Designing a minibinder against TsaE

Our target is TsaE from Flavobacteriaceae, a bacterial protein that helps make the tRNA modification threonylcarbamoyladenosine. The site we are looking at spreads across several loops and the strands and helices beside them, and it mixes hydrophobic side chains with charged ones.

Here is the target sequence: MELIYTEKELQKTANAILAEFSTNIFAFYAPMGAGKTTLIKALVKELGAVDEVSSPTFGLVNEYADTHGNPIAYHFDFYRLKDEMEALDFGLEDYFNVDAYIFMEWPEKIPSLLPDNVIAIKIEILDTTTRKISMV

And here is the starting design, a minibinder of 79 residues: MSEEEERLERRLGRLKRAFDLTAQVALEDKRQLKENEGGDSERDRKLKRAIRQSYAILARIYLFIAAVERRLEEVRARQ

Folding the sequences together gives this model.
Amino acid sequence: MELIYTEKELQKTANAILAEFSTNIFAFYAPMGAGKTTLIKALVKELGAVDEVSSPTFGLVNEYADTHGNPIAYHFDFYRLKDEMEALDFGLEDYFNVDAYIFMEWPEKIPSLLPDNVIAIKIEILDTTTRKISMV
Amino acid sequence: MSEEEERLERRLGRLKRAFDLTAQVALEDKRQLKENEGGDSERDRKLKRAIRQSYAILARIYLFIAAVERRLEEVRARQ
């Protein structure tokens, strides 16, 4: 799957991503300024999240819940992760077994911890407002 | 193929994909740095940091790949 999108097509693109895949674990590979956080927020919104719950894991993960308080998505940003041992220490692998979506920024920081069923998404910058995603 | 060999092959494939994707991100960051050199110094500093992190990550993935390849040789030699 390859999609080209602009900022105004962000939510439509998020819907297409969620409709394409039956699995729930996504890793985003993107250069600086590509808008991976913005796309992840659109994905979370498309899932129907109503609350962001703060996490005690040093700001590495944000939890999103539905109207009943059930977690529906987790957003990891590994930019400041020191090493994979830190990820093991906060129980990253347990999150891969929870019945919720997992969206990861900087998956490069945990190359040996990524599960077999992860969906790798590459984001390319085409111009100031236009991006291309491809699944690898 | 044995179960251990299959598991190692899957791990090797994942590591090679991670290496390729990380390299592509680093190359795009370098392209952006070259295009905007002398423009926004804060942006340039952030790009340089991201590139340095990507290179450190590539070195680590390379070592993981080498270790898995050695283990595969050992497993295949036992068969």
């Amino acid at each position: 799957m390859e999609l080209i999108y602009t900022e105004k097509e962000l939510q439509k693109t998020a819907n297409a991503i969620l409709a394409e895949f039956s699995t729930n674990i996504f890793a985003f590979y993107a250069p600086m300024g590509a808008g991976k956080t913005t796309l992840i927020k659109a994905l979370v919104k498309e899932l129907g999240a109503v609350d962001e719950v703060s996490s005690p894991t040093f700001g590495l993960v944000n939890e999103y819940a539905d109207t009943h308080g059930n977690p529906i998505a987790y957003h990891f940003d590994f930019y400041r992760l020191k090493d994979e041992m830190e990820a093991l220490d906060f129980g990253l692998e347990d999150y891969f077994n929870v019945d919720a979506y997992i969206f990861m920024e900087w998956p490069e920081k945990i190359p040996s911890l990524l599960p077999d069923n992860v969906i790798a998404i590459k984001i390319e910058i085409l111009d100031t407002t236009t991006r291309k995603i491809s699944m690898v | 193929m044995s179960e251990e060999e299959e598991r190692l092959e899957r791990r090797l494939g994942r590591l090679k994909r991670a290496f390729d994707l990380t390299a592509q991100v680093a190359l795009e960051d370098k392209r952006q740095l070259k295009e905007n050199e002398g423009g926004d110094s804060e942006r340039d500093r952030k790009l340089k940091r991201a590139i340095r992190q990507s290179y450190a990550i590539l070195a680590r993935i390379y070592l993981f790949i080498a270790a898995v390849e050695r283990r595969l040789e050992e497993v295949r030699a036992r068969q």

The binder meets the target with two helices. The first runs from the target's Asp116, past Val136, Tyr29 and Lys122, to the loop that holds Pro31 and Met32. The second comes back from Met32, over the target's Trp106, Glu108 and Lys109, to Pro111.

All the structures and rankings you will meet are computed, so every statement about binding is a prediction and none is a measurement. Each mutant is made from the best design so far, which I call the working design, and is compared with it. An edit is carried forward only when its mutant ranks higher.

Mutant 1. We begin in the first helix with L15A, at a leucine that rests against the target's Pro111. The mutant ranks far lower than the starting design, and we keep the leucine. With alanine here, the binder cannot be placed on the target with any confidence, so there are no new contacts to inspect. A proline ring offers a small hydrophobic surface, and the likely explanation is that leucine reaches it while a lone methyl group leaves a gap.

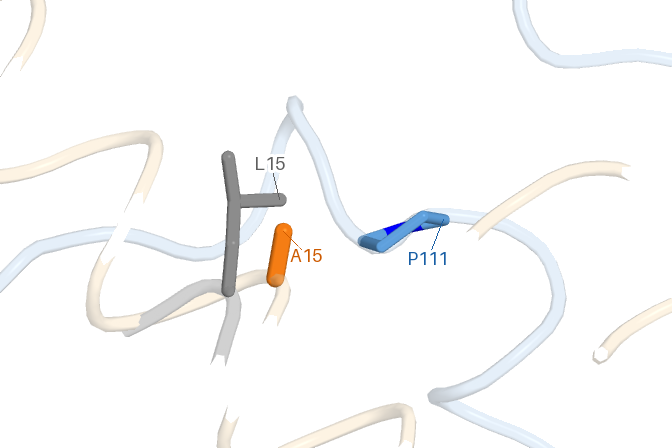
The L15A edit beside the target's Pro111, with the old side chain in gray, the new one in orange and the target in blue. Dashes in these pictures mark polar contacts in a single prediction; the description keeps to bonds found in a majority of the models.

Mutant 2. Next comes R17V, where the binder's arginine lies against Val136, the target's last residue. This one ranks higher, and Val17 enters the working design. The valine touches the same partner that the arginine did. Presumably a compact hydrophobic side chain is a better neighbor for Val136 than a long, flexible, charged one.

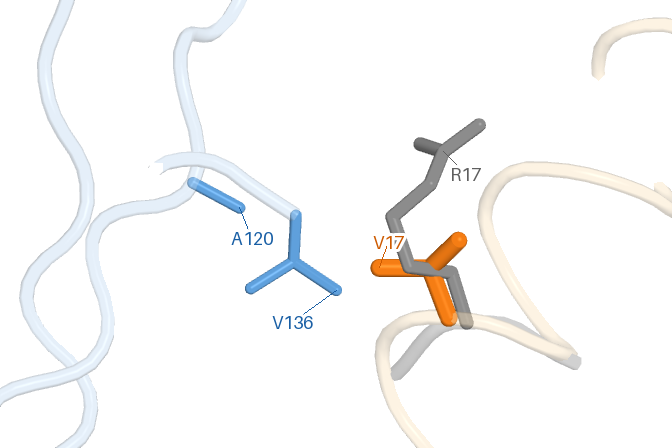
The R17V edit, with the target's Ala120 and Val136.

Mutant 3. Over in the second helix, F64Y adds a hydroxyl to a ring that sits against the target's Pro111 and Ser112. The result ranks higher, so we carry Tyr64 forward along with Val17. The ring keeps its packing, and the tyrosine also forms a hydrogen bond to the target's Glu84. That bond is the probable source of the gain, since it adds a polar partner without giving up the aromatic contact.

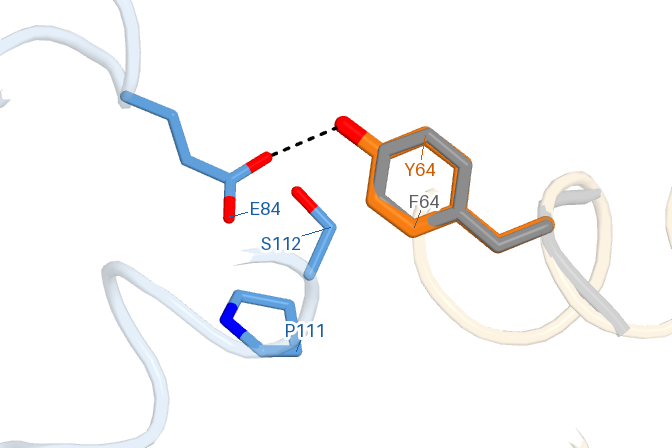
The F64Y edit among the target's Glu84, Pro111 and Ser112.

Mutant 4. In the same helix, I57Q puts a polar side chain where isoleucine touches the target's Trp106, Glu108 and Lys109. The ranking hardly moves, and Ile57 stays. Glutamine still lies along Glu108 and Lys109 but loses Trp106, while elsewhere the binder's Tyr64 now packs against Glu84. The loss and the gain may offset each other, or a spot bordered by charged residues may simply accept either kind of side chain.

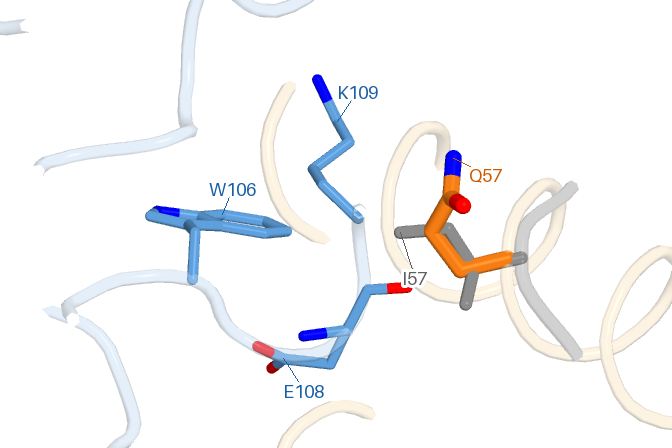
The I57Q edit, shown with Trp106, Glu108 and Lys109 of the target.

Mutant 5. Now to the far end of the first helix, for Q32R. The binder's Gln32 makes a hydrogen bond to the backbone of the target's Met32, which happens to share its number. With arginine the design ranks lower, and the edit is dropped. Yet arginine keeps a bond to that backbone and even reaches the target's Ile125, so the contacts do not explain the decline. The added positive charge is one possible cause.

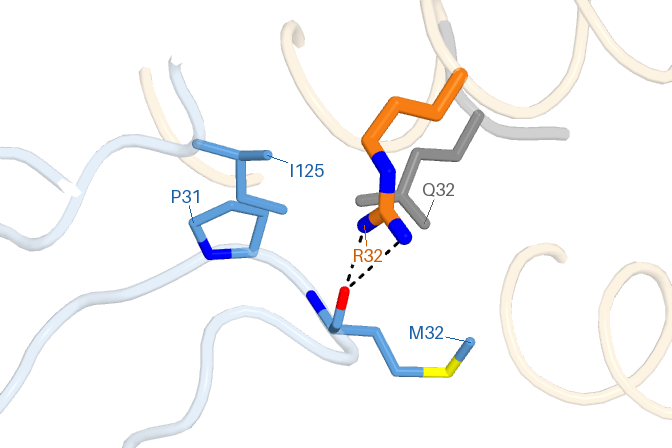
The Q32R edit near the target's Pro31, Met32 and Ile125.

Mutant 6. Earlier in that helix, R11L replaces an arginine that, in the working design, donates a hydrogen bond to the backbone of the target's Ser112. This mutant ranks far lower, and Arg11 remains. The prediction gives no reliable arrangement of the complex, so any explanation is tentative. A leucine side chain is shorter and cannot form hydrogen bonds, which suggests that the link to Ser112 helps hold this end of the helix in place.

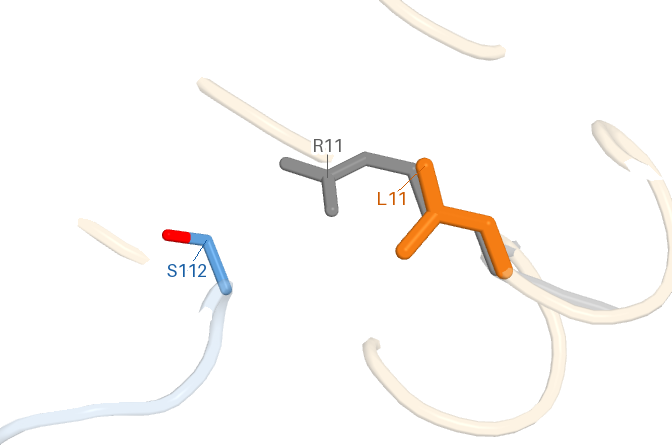
The R11L edit beside the target's Ser112, with the mutant laid onto the working design's pose.

Mutant 7. With Q32F, an aromatic ring takes the place of the glutamine that bonds to the backbone of the target's Met32. The mutant ranks about level with the working design, which stays as it is. Phenylalanine finds no lasting contact with the target. Nearby, the binder's Glu28 gains a salt bridge to the target's Lys122 but also comes close to the like charge of Glu124. It seems that the backbone hydrogen bond is dispensable, or that the changes around Glu28 make up for it.

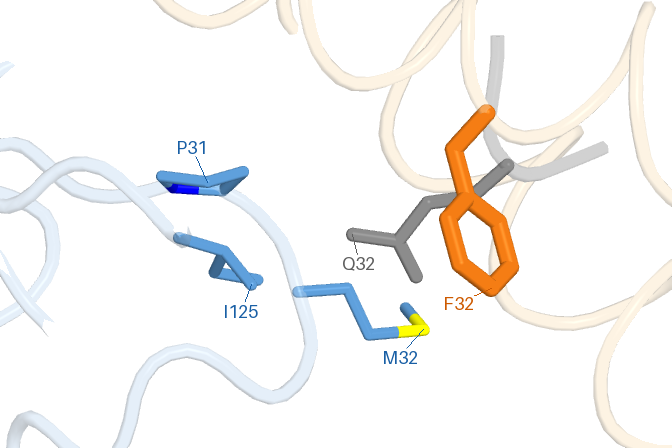
The Q32F edit, with Pro31, Met32 and Ile125 of the target.

Mutant 8. L47F enlarges a leucine in the second helix that leans on the target's Met32. We see no real change in rank, so we keep Leu47. Phenylalanine leans on the same methionine, and the binder's Ala50 now touches it too. Methionine is flexible and can plausibly adapt to either hydrophobic partner, leaving the extra bulk with little to add.

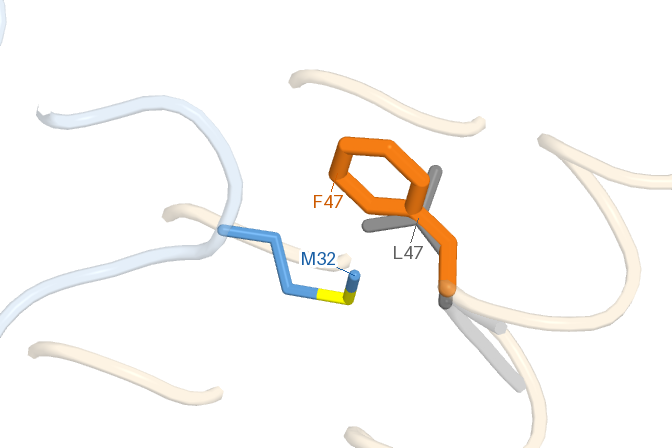
The L47F edit next to the target's Met32.

Mutant 9. Two residues along, R49M removes an arginine that hydrogen bonds to the target's Tyr79 in the working design. The two designs rank about the same, and the edit is left behind. Methionine only grazes Tyr79, although the binder's Gln53 now settles against that ring. The arginine's bond may be worth little, as is common where water can compete, or the new packing may stand in for it.

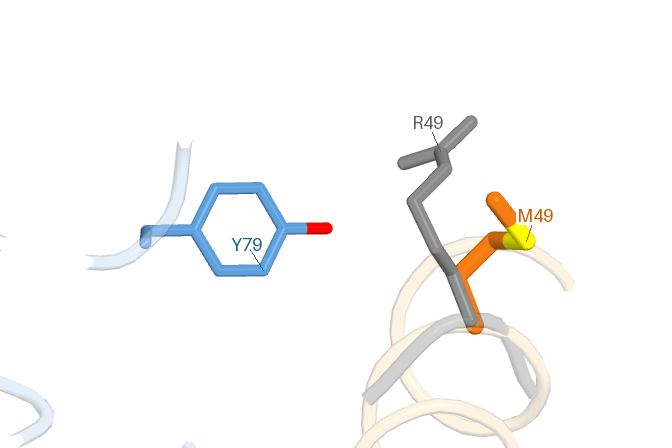
The R49M edit and the target's Tyr79.

Mutant 10. Back in the first helix, R14F changes an arginine that both lies against the target's Asp116 and forms a salt bridge with it. Phenylalanine ranks far lower, so the arginine stays. The ring does find hydrophobic partners in the target's Leu114 and Val118, but this position's contact with Asp116 is gone. I read this as a charge pair that matters much more than the packing that replaces it.

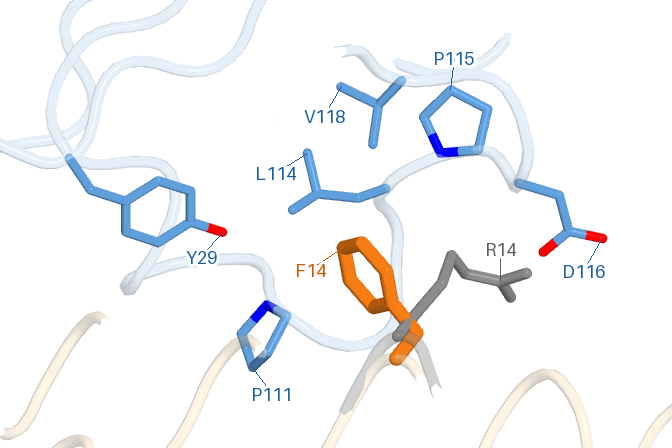
The R14F edit, with target residues including Leu114, Asp116 and Val118.

Mutant 11. Q32K puts lysine in place of the binder's Gln32, the partner of the target's Met32 backbone. It ranks far lower and is not carried forward. Lysine still hydrogen bonds to that backbone, so again the contacts offer no explanation. But notice the pattern: arginine and lysine keep the bond and lose ground, whereas neutral phenylalanine loses the bond and holds level. Positive charge appears to be unwelcome at this position.

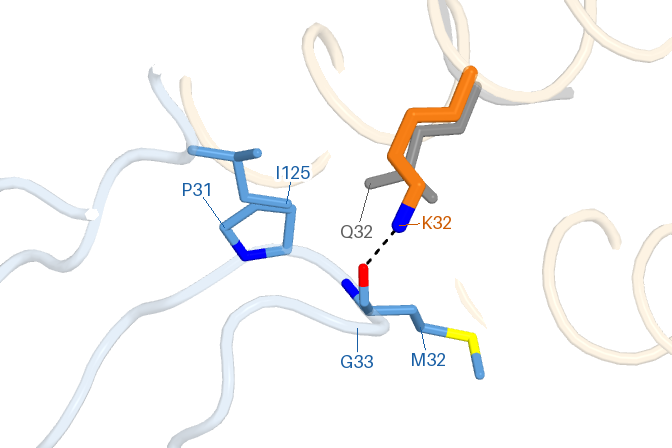
The Q32K edit near the target's Pro31, Met32, Gly33 and Ile125.

Mutant 12. In the middle of the first helix, Q24F replaces a glutamine that hydrogen bonds to the target's Lys122. The mutant ranks higher, and Phe24 joins Val17 and Tyr64 in the working design. The ring lies across the target's Pro31 and the strand residues Lys122, Ile123 and Glu124. Lysine and glutamate have charged tips, but their hydrocarbon stems make a usable packing surface. Covering this broad patch probably brings more than the hydrogen bond did.

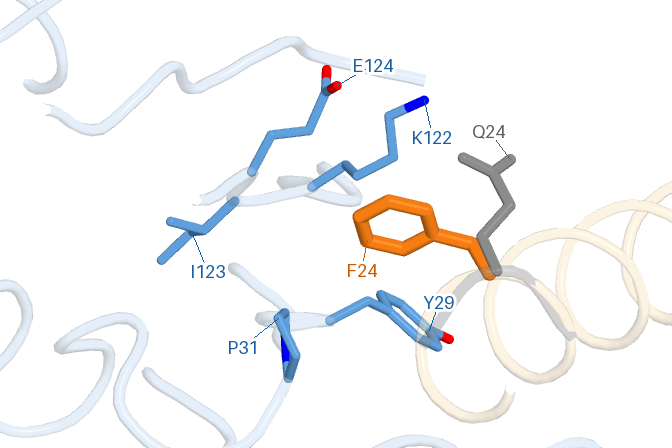
The Q24F edit among the target's Tyr29, Pro31, Lys122, Ile123 and Glu124.

Mutant 13. On this new background, Q32M exchanges the glutamine bonded to the target's Met32 backbone for a methionine. The rank is essentially unchanged, and Gln32 stays. The new side chain trades the hydrogen bond for packing against the target's Pro31 and Met32. Methionine is long and flexible like lysine but has no charge, which supports the idea that charge is the trouble with lysine and arginine here.

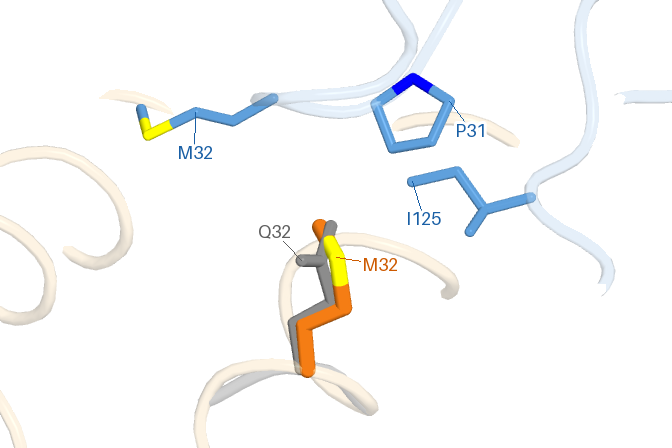
The Q32M edit beside the target's Pro31, Met32 and Ile125.

Mutant 14. Q53M makes the same exchange in the second helix, where glutamine rests on the target's Trp106 and hydrogen bonds to Lys109. This mutant comes out about even with the working design and is set aside. Methionine keeps Trp106, gives up the bond to Lys109 and picks up the target's Tyr79. Methionine generally sits well against aromatic rings, so this looks like a fair swap of a polar contact for a hydrophobic one.

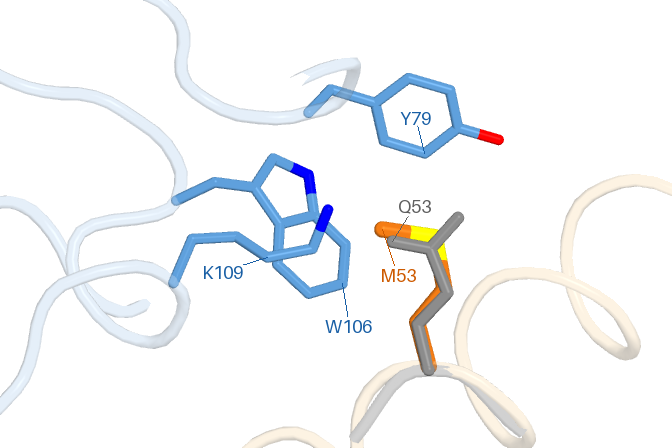
The Q53M edit, with the target's Tyr79, Trp106 and Lys109.

Mutant 15. K46E reverses the charge of a lysine in the second helix that touches the target's Met32 in the working design. The reversal makes little difference to the ranking, and we retain Lys46. Glutamate touches the same methionine. That contact likely uses the carbon portion of the side chain, which both residues can supply whatever their charge.

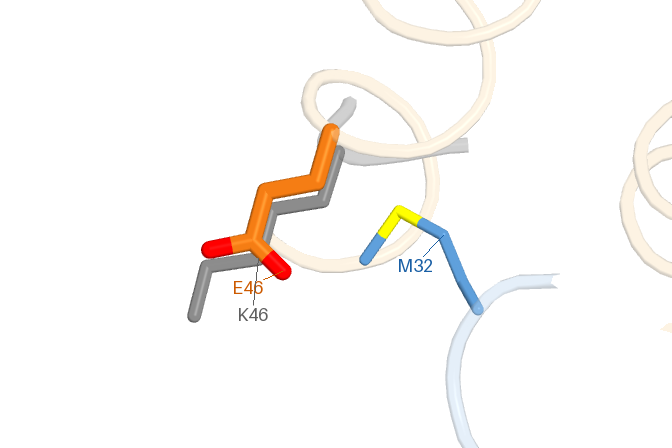
The K46E edit alongside the target's Met32.

Mutant 16. E6R reverses a charge near the start of the first helix, at a glutamate with no persistent target contact. It ranks about where the working design does, so Glu6 remains. Arginine finds no steady partner either. The position is probably too far from the target for its charge to count.

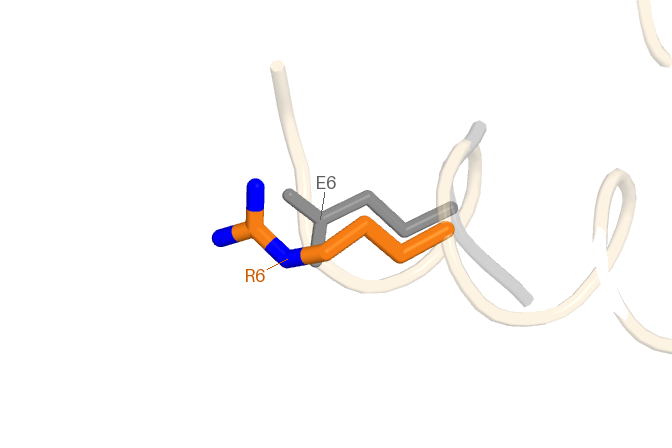
The E6R edit, with no target residue close enough to be drawn.

Mutant 17. L21I swaps a leucine for its isomer, at a spot in the first helix that contacts the target's Tyr29, Lys122 and Val136. Isoleucine ranks lower, and we keep Leu21. The new side chain holds on to Tyr29 and Val136 but misses Lys122. Farther away, the binder's Arg10 loses its salt bridge to Asp116, Arg14 stops packing against that aspartate, and Leu15 comes off Pro111. Isoleucine branches closer to the backbone, and that difference in shape may shift how the whole helix is seated.

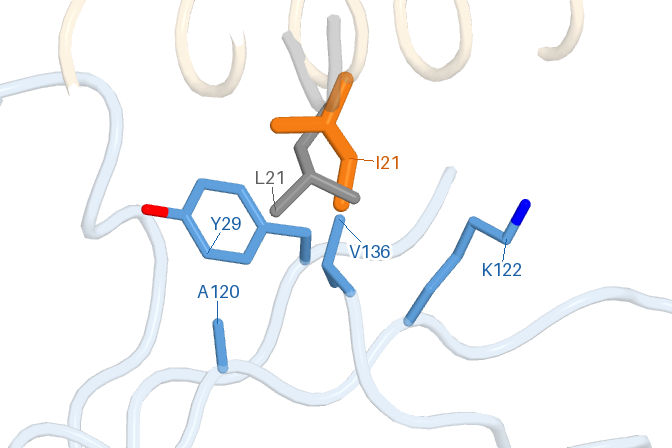
The L21I edit among the target's Tyr29, Ala120, Lys122 and Val136.

The best design overall is therefore mutant 12, which carries R17V/Q24F/F64Y. It ranks far higher than the starting design, and its interface is predicted with confidence.

Here is its sequence: MSEEEERLERRLGRLKVAFDLTAFVALEDKRQLKENEGGDSERDRKLKRAIRQSYAILARIYLYIAAVERRLEEVRARQ

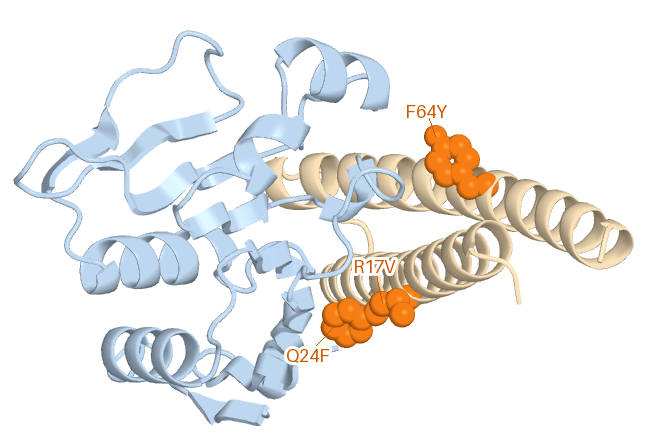
The whole final complex, with the target in pale blue, the binder in pale orange and the side chains changed by R17V/Q24F/F64Y as orange spheres.

So what does this target want from a binder? The predictions favor a first helix anchored on the target's loop from Pro111 to Asp116. That means a hydrophobic side chain long enough to reach Pro111, as Leu15 is, with Arg14 paired to Asp116 and Arg11 available to the Ser112 backbone, although that last bond does not appear in every model. Farther along the helix, they favor a compact hydrophobic residue at position 17 against Val136, the particular shape of leucine at 21, and an aromatic ring at 24 spanning Pro31 and the strand from Lys122 to Glu124.

On the second helix, the predictions favor tyrosine at 64, which packs against the target's Pro111 and Ser112 while bonding to Glu84. Binder positions 46, 47, 49, 53 and 57 each accept the one alternative tried without gaining from it, as does position 6, away from the interface.

What the predictions disfavor is shrinking Leu15 to alanine, replacing Arg11 or Arg14 with a hydrophobic residue, putting isoleucine at 21, or bringing a positive charge to binder position 32, where the neutral side chains tried all do about equally well.